The starting design is an antibody Fv that sits on a strongly basic surface of its target, a DUF4258 domain-containing protein from Pseudomonadota (the sequence may cover just one domain). Every structure and change in binding described here is predicted, not measured.

Target: MDYRLTPHAAARIAERAIPADWLDATLQEPGQLVELANPRCEYRRVFVRGGRRLLLRVVCEGDLVITALLTSKLAKYGVPES

Starting design: VH: QVQLVQSGAEVKKPGESVKVSCKASGYTFIDYLIHWVRQAPGQGLEWMGWIDPEIDETQYNEKFKGRVTITADKSTSTAYMELSSLRSEDTAVYYCARGEDALDYWGQGTTVTVSS VL: DIQMTQSPSSLSASVGDRVTITCKASQNINDDLAWYQQKPGKAPKLLISSANILHSGVPSRFSGSGSGTDFTLTISSLQPEDFATYFCQQDYKNPYTFGQGTKVEIK

A model of the two together, with the target as the first chain:
Amino acid sequence: MDYRLTPHAAARIAERAIPADWLDATLQEPGQLVELANPRCEYRRVFVRGGRRLLLRVVCEGDLVITALLTSKLAKYGVPES
Amino acid sequence: QVQLVQSGAEVKKPGESVKVSCKASGYTFIDYLIHWVRQAPGQGLEWMGWIDPEIDETQYNEKFKGRVTITADKSTSTAYMELSSLRSEDTAVYYCARGEDALDYWGQGTTVTVSS
Amino acid sequence: DIQMTQSPSSLSASVGDRVTITCKASQNINDDLAWYQQKPGKAPKLLISSANILHSGVPSRFSGSGSGTDFTLTISSLQPEDFATYFCQQDYKNPYTFGQGTKVEIK
């Protein structure tokens, strides 16, 4: 569960104001793990901030984080609203 | 200034395929989804699918899944939509549009006419 | 699929009138609703996102309201350039369906 960030991923995490503890939690205990085009996988976890549910989506190749995205559109990614 | 510029009009026969291009400029291409939406003559709008160019993830309207393929080329900031096994009811204007939430910028549209 | 039903299908109004267009979703879509304006021969233009957020550059006479299943687009004082067809769209879940459209004609 140790991981590395690409320069691109580091920039996206900063731009999107993704907390480091959210990234850590998503990679250690994902709510969903989705296989993408080999060798990529996506780790997904829901967080609450200010009463609002947010989905963190972390795209990896092995232990290398390629990018991370944050969205309030949970149903779009197959996450139950409740 | 955000621009989406689409390829020109196409005239096709039933059973053929069409591939429409959508060249993006004025923003970071991989930051936004590209959606495809069509409009038959005198009709409303119909969502076909989207692609996330950052990760090549796609979603399709089940109505078109199996006939539509959406791709993106990051090096040219261009998205493509290919519709196969064309029928006369596929005659429409095809739009690409940029969206993170709603579709904030649209291409000019590409008219595809399918006639025997 | 989530069905989006607009009312009315068309209307005629005078310059300066308040115009109200409604959009009803067949199930809850939270506030994941957009409004678009389309003029003949042109691509749609975004007016409102997230039910009530005015898109940059859109005149303040346009406003959106509602949540859940019932949504409203209001034009507080209709102008000649507002002759167009208006569409709602839900972006809550695939397929991201549009309403059938409301044609607004200026008397």
């Amino acid at each position: 569960m140790d991981y590395r960030l690409t320069p691109h991923a580091a920039a996206r995490i900063a731009e999107r104001a993704i907390p480091a503890d959210w990234l850590d939690a998503t990679l250690q205990e994902p709510g969903q793990l989705v296989e993408l085009a080999n060798p990529r996988c996506e780790y997904r976890r829901v967080f609450v901030r200010g009463g609002r549910r947010l989905l963190l989506r972390v795209v990896c190749e092995g232990d290398l984080v390629i990018t991370a995205l944050l969205t309030s559109k949970l149903a779009k990614y197959g996450v139950p609203e409740s | 200034q955000v621009q989406l510029v689409q390829s020109g009009a196409e005239v096709k026969k039933p059973g053929e395929s069409v591939k429409v291009s959508c060249k993006a400029s004025g923003y970071t291409f991989i930051d936004y989804l590209i959606h495809w939406v069509r409009q038959a003559p005198g009709q409303g709008l119909e969502w076909m699918g989207w692609i996330d160019p950052e990760i090549d993830e796609t979603q399709y309207n089940e109505k078109f899944k199996g006939r539509v393929t959406i791709t993106a080329d990051k090096s040219t900031s261009t998205a493509y939509m290919e519709l196969s096994s064309l029928r006369s009811e596929d005659t429409a204007v095809y739009y690409c549009a940029r969206g993170e939430d709603a579709l904030d910028y649209w291409g000019q549209g590409t008219t595809v006419t399918v006639s025997s | 699929d989530i069905q989006m039903t607009q009312s009315p299908s068309s209307l005629s109004a005078s310059v300066g009138d308040r115009v109200t267009i409604t959009c009803k979703a067949s199930q809850n879509i939270n506030d994941d609703l957009a409004w678009y304006q389309q003029k003949p021969g042109k691509a749609p233009k975004l007016l409102i996102s997230s039910a009530n957020i005015l898109h940059s550059g859109v005149p303040s006479r346009f406003s959106g309201s509602g949540s859940g299943t019932d949504f409203t687009l209001t034009i507080s004082s209709l102008q000649p350039e507002d002759f167009a067809t208006y569409f709602c769209q839900q972006d809550y879940k695939n397929p991201y369906t549009f309403g059938q459209g409301t044609k607004v004609e200026i008397k």

Numbering runs sequentially along each chain, and residues without a VH or VL label belong to the target. VH Glu54 forms salt bridges with Arg12 and Arg16 and hydrogen bonds with His8 and Thr67. VH Asp31 also pairs with Arg12, and VH Glu57 with Arg44 and Arg57, while VH Ile55 rests on Val59 and VH Trp50 on Tyr77. VL Asp32 and VL Asp91 engage Lys73. Each candidate is built from, and compared with, the best design so far, called the parent sequence.

The first candidate, VL Y96W, enlarges a CDR-L3 tyrosine that lies against Lys76. In the model it severely impairs binding, and the edit is dropped. No reliable bound structure emerges, so it is unclear how the larger ring disturbs this setting.

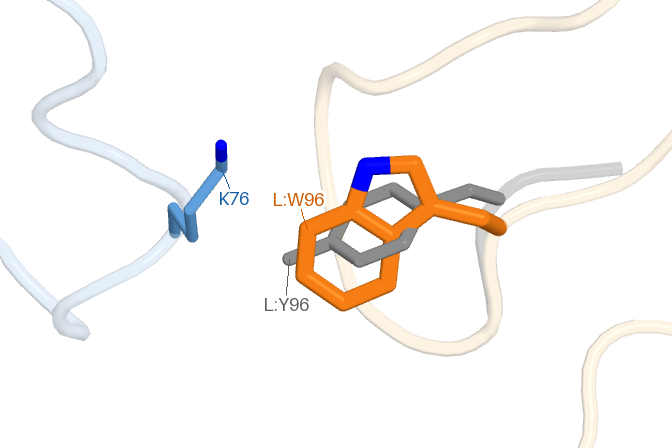
VL Y96W beside Lys76, with the old side chain in gray, the new one in orange and target residues in blue. Here and below, any dashes link polar atoms that lie close in one sampled model; the description keeps to bonds found in a majority of the models.

VH I30G removes a CDR-H1 side chain that only grazes His8 and Arg12. Predicted binding is far weaker than in the parent sequence, and isoleucine stays. The variant cannot be placed with confidence. Such marginal contacts do not explain the loss, though glycine may make the loop too flexible.

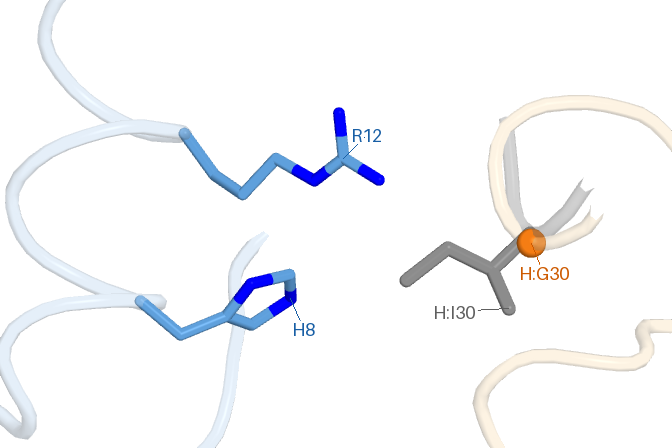
VH I30G near His8 and Arg12, with the variant overlaid on the parent's pose.

VL Y92M replaces a CDR-L3 ring packed against Ala75 and Glu81. Introducing it sharply lowers computed affinity, so it is discarded. The binding mode becomes uncertain, perhaps because flexible methionine cannot supply the flat surface of an aromatic ring.

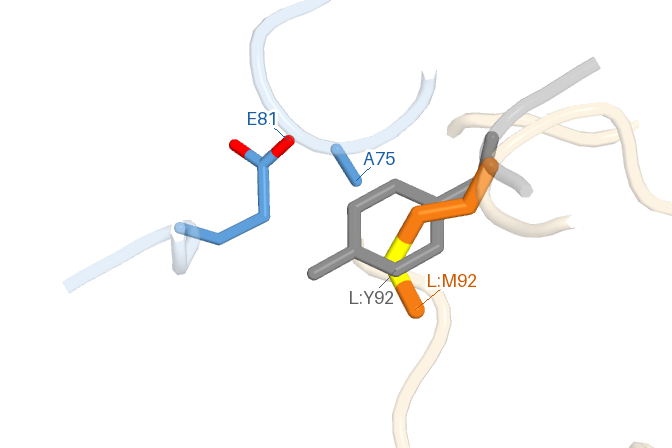
VL Y92M with Ala75 and Glu81.

VH L33E puts an acid at a CDR-H1 position where leucine makes no lasting target contact. In this model the binder improves, and the candidate becomes the parent sequence. VH Glu33 forms a salt bridge with Lys76, which plausibly outweighs the accompanying loss of packing between VL Tyr96 and that lysine.

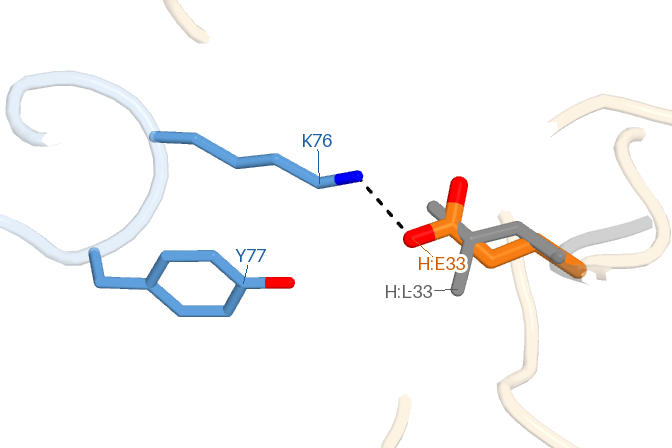
VH L33E with Lys76 and Tyr77.

VH I30L + VH D31R + VL Y92F alters the isoleucine skimming His8 and Arg12, the aspartate paired with Arg12, and the ring on Ala75 and Glu81. The model indicates a weaker interface, and none is kept. VL Phe92 preserves the packing and VH Leu30 still brushes Arg12, but VH Arg31 loses the salt bridge and scarcely reaches Glu15. VH Lys74 also ends up near the like-charged Arg40. The charge reversal is the likeliest cause, although it is not isolated.

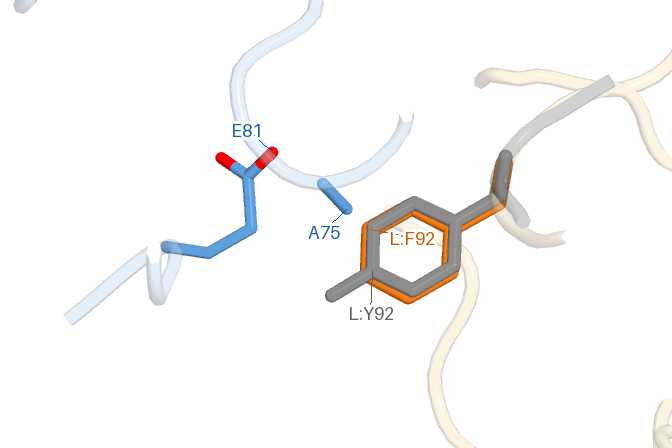
VL Y92F with Ala75 and Glu81.

VH E100N neutralizes a CDR-H3 glutamate in slight contact with Lys76. The predicted advantage goes to the variant by a wide margin, and it becomes the parent sequence. VH Asn100 lies only loosely against Lys73 and Lys76, but neighboring VH Asp101 gains a salt bridge with Lys73, while VH Glu57 loses its bridge with Arg44. The benefit may be indirect: removing one of two adjacent acids could let the other settle against the lysine.

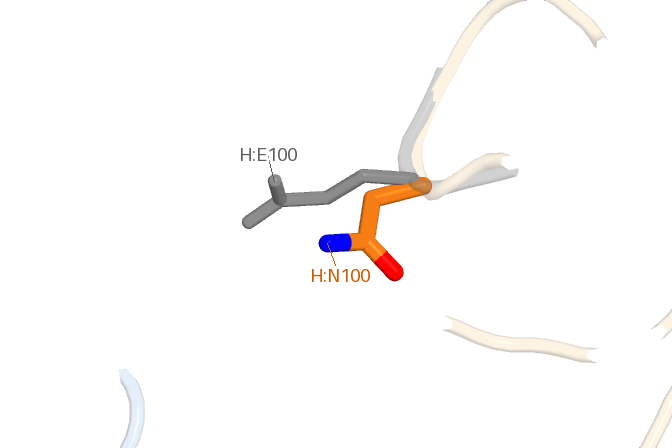
VH E100N, with no target residue close enough to be drawn.

VH E57R reverses a CDR-H2 charge that pairs with Arg57 and lies near Glu42. Modeled binding is greatly impaired, and the edit is rejected. No dependable pose is found. Repulsion from Arg57 and nearby Arg44 probably outweighs any attraction to Glu42.

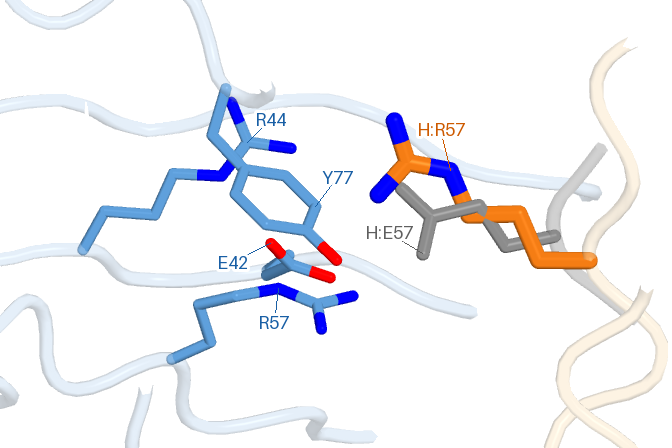
VH E57R among Glu42, Arg44, Arg57 and Tyr77.

VL H55Q changes a CDR-L2 residue with no persistent target contact. Predicted binding is about as strong as in the parent sequence, which is retained. Glutamine also stays clear of the target, consistent with a position outside the interface.

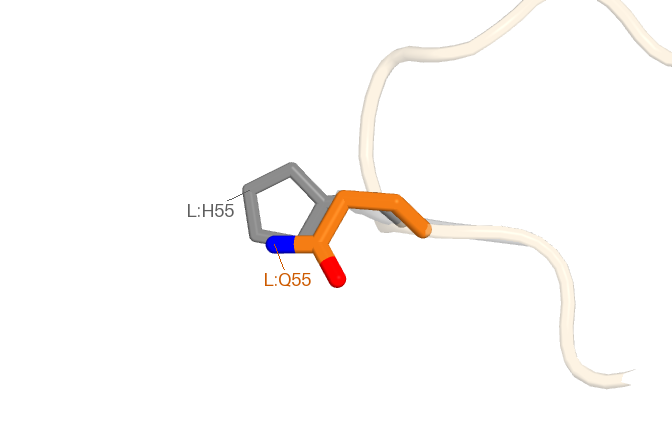
VL H55Q, with no target residue within drawing range.

VH D31Q + VH N100D + VL Y92R changes the partner of Arg12, the asparagine near Lys73 and Lys76, and the ring on Ala75 and Glu81. Computed affinity falls steeply, and the set is dropped. Without a credible complex the causes cannot be separated. Losing a salt bridge, restoring an acid beside VH Asp101 and removing the ring could each contribute.

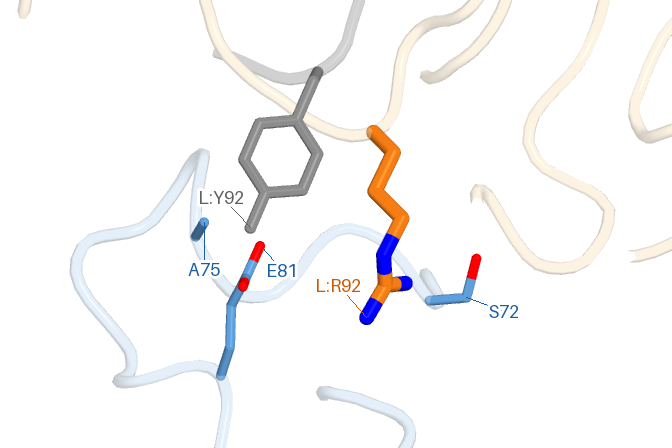
VL Y92R with Ser72, Ala75 and Glu81.

VH I30L + VH D52M + VH I55R replaces residues that lightly touch His8 and Arg12, graze Leu69 and pack on Val59, respectively. The modeled binder is much worse, and the parent sequence stands. Its placement is unresolved. An arginine facing hydrophobic Val59 on an already basic surface is a plausible culprit, but it is not tested alone.

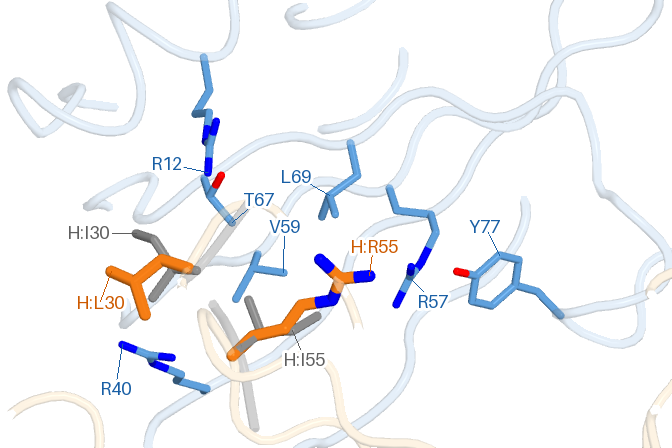
VH I55R and VH I30L, overlaid on the parent's pose, with target residues including Arg12, Arg57, Val59 and Leu69.

VH E33P + VH E57D + VL Y96A changes the acids paired with Lys76 and Arg57 and the tyrosine now just skirting Lys76. The predicted interface weakens, so the edits are not adopted. VH Asp57 keeps the Arg57 bridge, but VH Pro33 and VL Ala96 make no steady contact. Lys76 also loses packing from VH Trp50 and a backbone hydrogen bond with VH Gln59. VL Asp91 shifts its backbone hydrogen bond from Lys73 to Lys76, and VL Asp32 gains packing on Lys73. These gains apparently fail to offset the losses around Lys76.

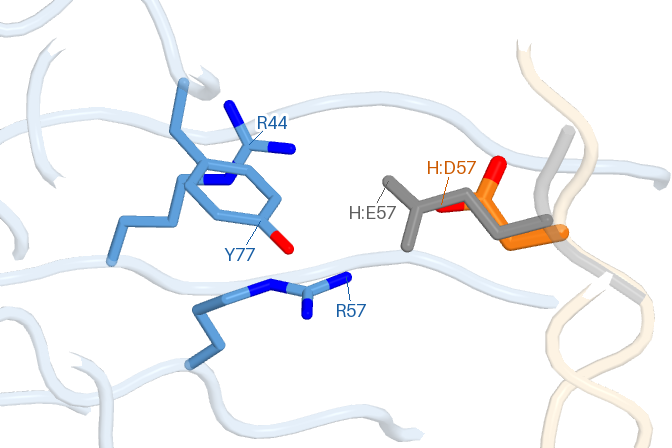
VH E57D with Arg44, Arg57 and Tyr77.

VH E54M replaces the CDR-H2 glutamate that links His8, Arg12, Arg16 and Thr67. The comparison predicts a large advantage for the parent sequence, which is kept. No convincing bound arrangement remains. Methionine is similar in length but lacks the carboxylate, suggesting that this site depends on charge and hydrogen bonding.

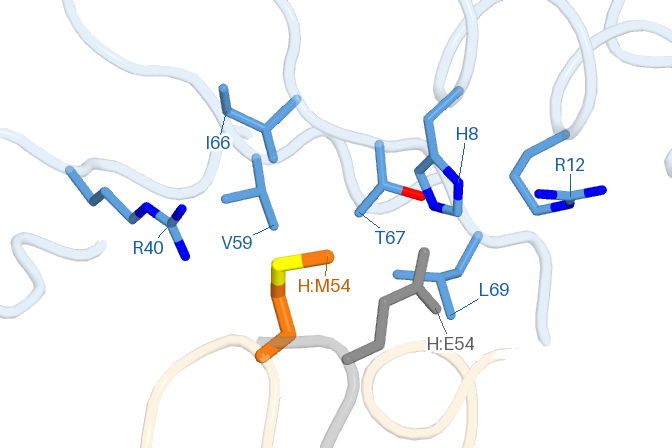
VH E54M with target residues including His8, Arg12, Thr67 and Leu69.

VH E54S + VH Q59L + VH N100K changes that same glutamate, the glutamine bonded to the Lys76 backbone, and the asparagine near Lys73 and Lys76. Modeled binding is badly impaired, and all are discarded. The pose is again uncertain. Losing the carboxylate may suffice, though leucine also forfeits a side-chain hydrogen bond and lysine adds positive charge near the target's own lysines.

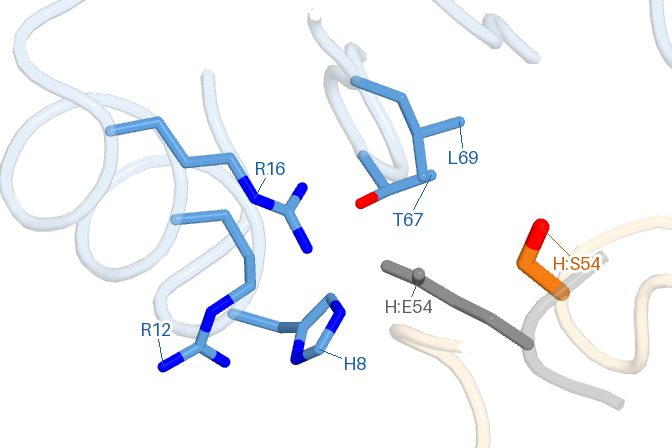
VH E54S with His8, Arg12, Arg16, Thr67 and Leu69.

VH D52F + VL A51V + VL Y96W replaces an aspartate at the edge of Leu69, an alanine with no stable target contact, and the tyrosine skirting Lys76. Predicted binding is stronger than in the parent sequence, and all three are carried forward. VH Phe52 packs on Leu69 and VL Trp96 on Lys76, while VL Val51 remains off the target. VH Glu54 gains packing on His8, and VL Asp32 on Lys73. Better nonpolar coverage is a reasonable explanation, but no single edit can be credited. VL Y96W fared poorly alone in the starting design, so its effect seems to depend on its surroundings.

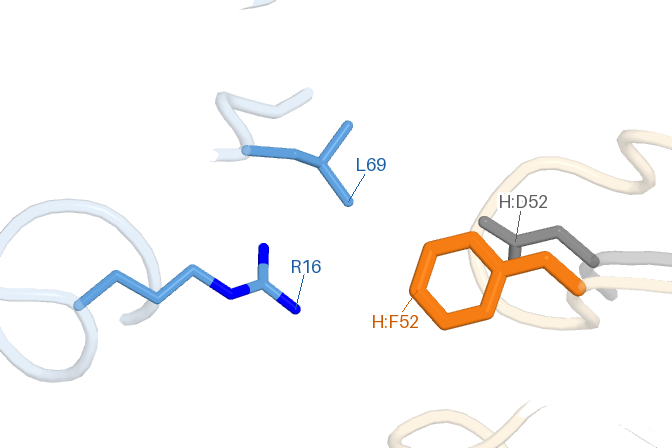
VH D52F with Arg16 and Leu69.

VH E33R + VL D32E + VL K93Y changes the partner of Lys76, an acid paired with Lys73, and a lysine resting on Ala75. Computed affinity drops sharply, and the parent sequence is retained. VL Glu32 keeps its Lys73 contacts, while VL Tyr93 hardly meets Ala75. VH Arg33 hydrogen bonds to Tyr77 but sits near Arg57 and gives up the Lys76 bridge. Lys76 gains a backbone hydrogen bond from VL Asp91 yet loses its contacts with VH Trp50, VH Gln59 and VH Asn100. The reversed charge probably disrupts this site, although the edits are not separated.

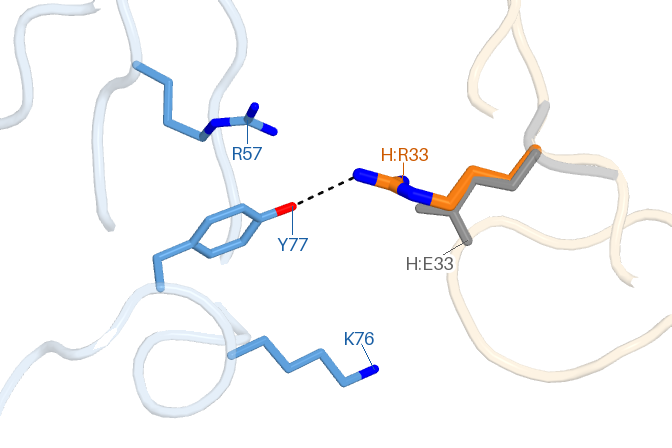
VH E33R with Arg57, Lys76 and Tyr77.

The best design overall carries VH L33E + VH D52F + VH E100N + VL A51V + VL Y96W. It is predicted to bind far better than the starting design, with a confidently modeled interface.

Final design: VH: QVQLVQSGAEVKKPGESVKVSCKASGYTFIDYEIHWVRQAPGQGLEWMGWIFPEIDETQYNEKFKGRVTITADKSTSTAYMELSSLRSEDTAVYYCARGNDALDYWGQGTTVTVSS VL: DIQMTQSPSSLSASVGDRVTITCKASQNINDDLAWYQQKPGKAPKLLISSVNILHSGVPSRFSGSGSGTDFTLTISSLQPEDFATYFCQQDYKNPWTFGQGTKVEIK

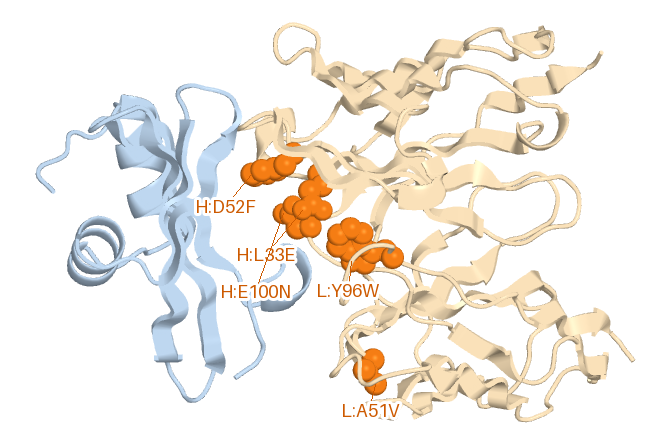
The final complex, with the target in pale blue, the binder in pale orange and side chains that differ from the start as orange spheres.

Against this target, the predictions favor acids placed directly opposite basic residues: VH Glu54 at Arg12 and Arg16, VH Asp31 at Arg12, VH Glu33 at Lys76, VH Glu57 at Arg57, and VH Asp101, VL Asp32 and VL Asp91 around Lys73. More negative charge is not always better, since neutral asparagine is preferred to glutamate at VH 100. Nonpolar packing completes the favored interface, with VH Phe52 on Leu69, VH Ile55 on Val59, an aromatic ring at VL 92 on Ala75 and Glu81, and VH Trp50 and, in this background, VL Trp96 on Lys76, whose backbone bonds with VH Gln59. The models disfavor removing the VH 54 carboxylate, placing glycine at VH 30, giving up the VL 92 ring, and adding positive charge opposite the target's arginines and lysines.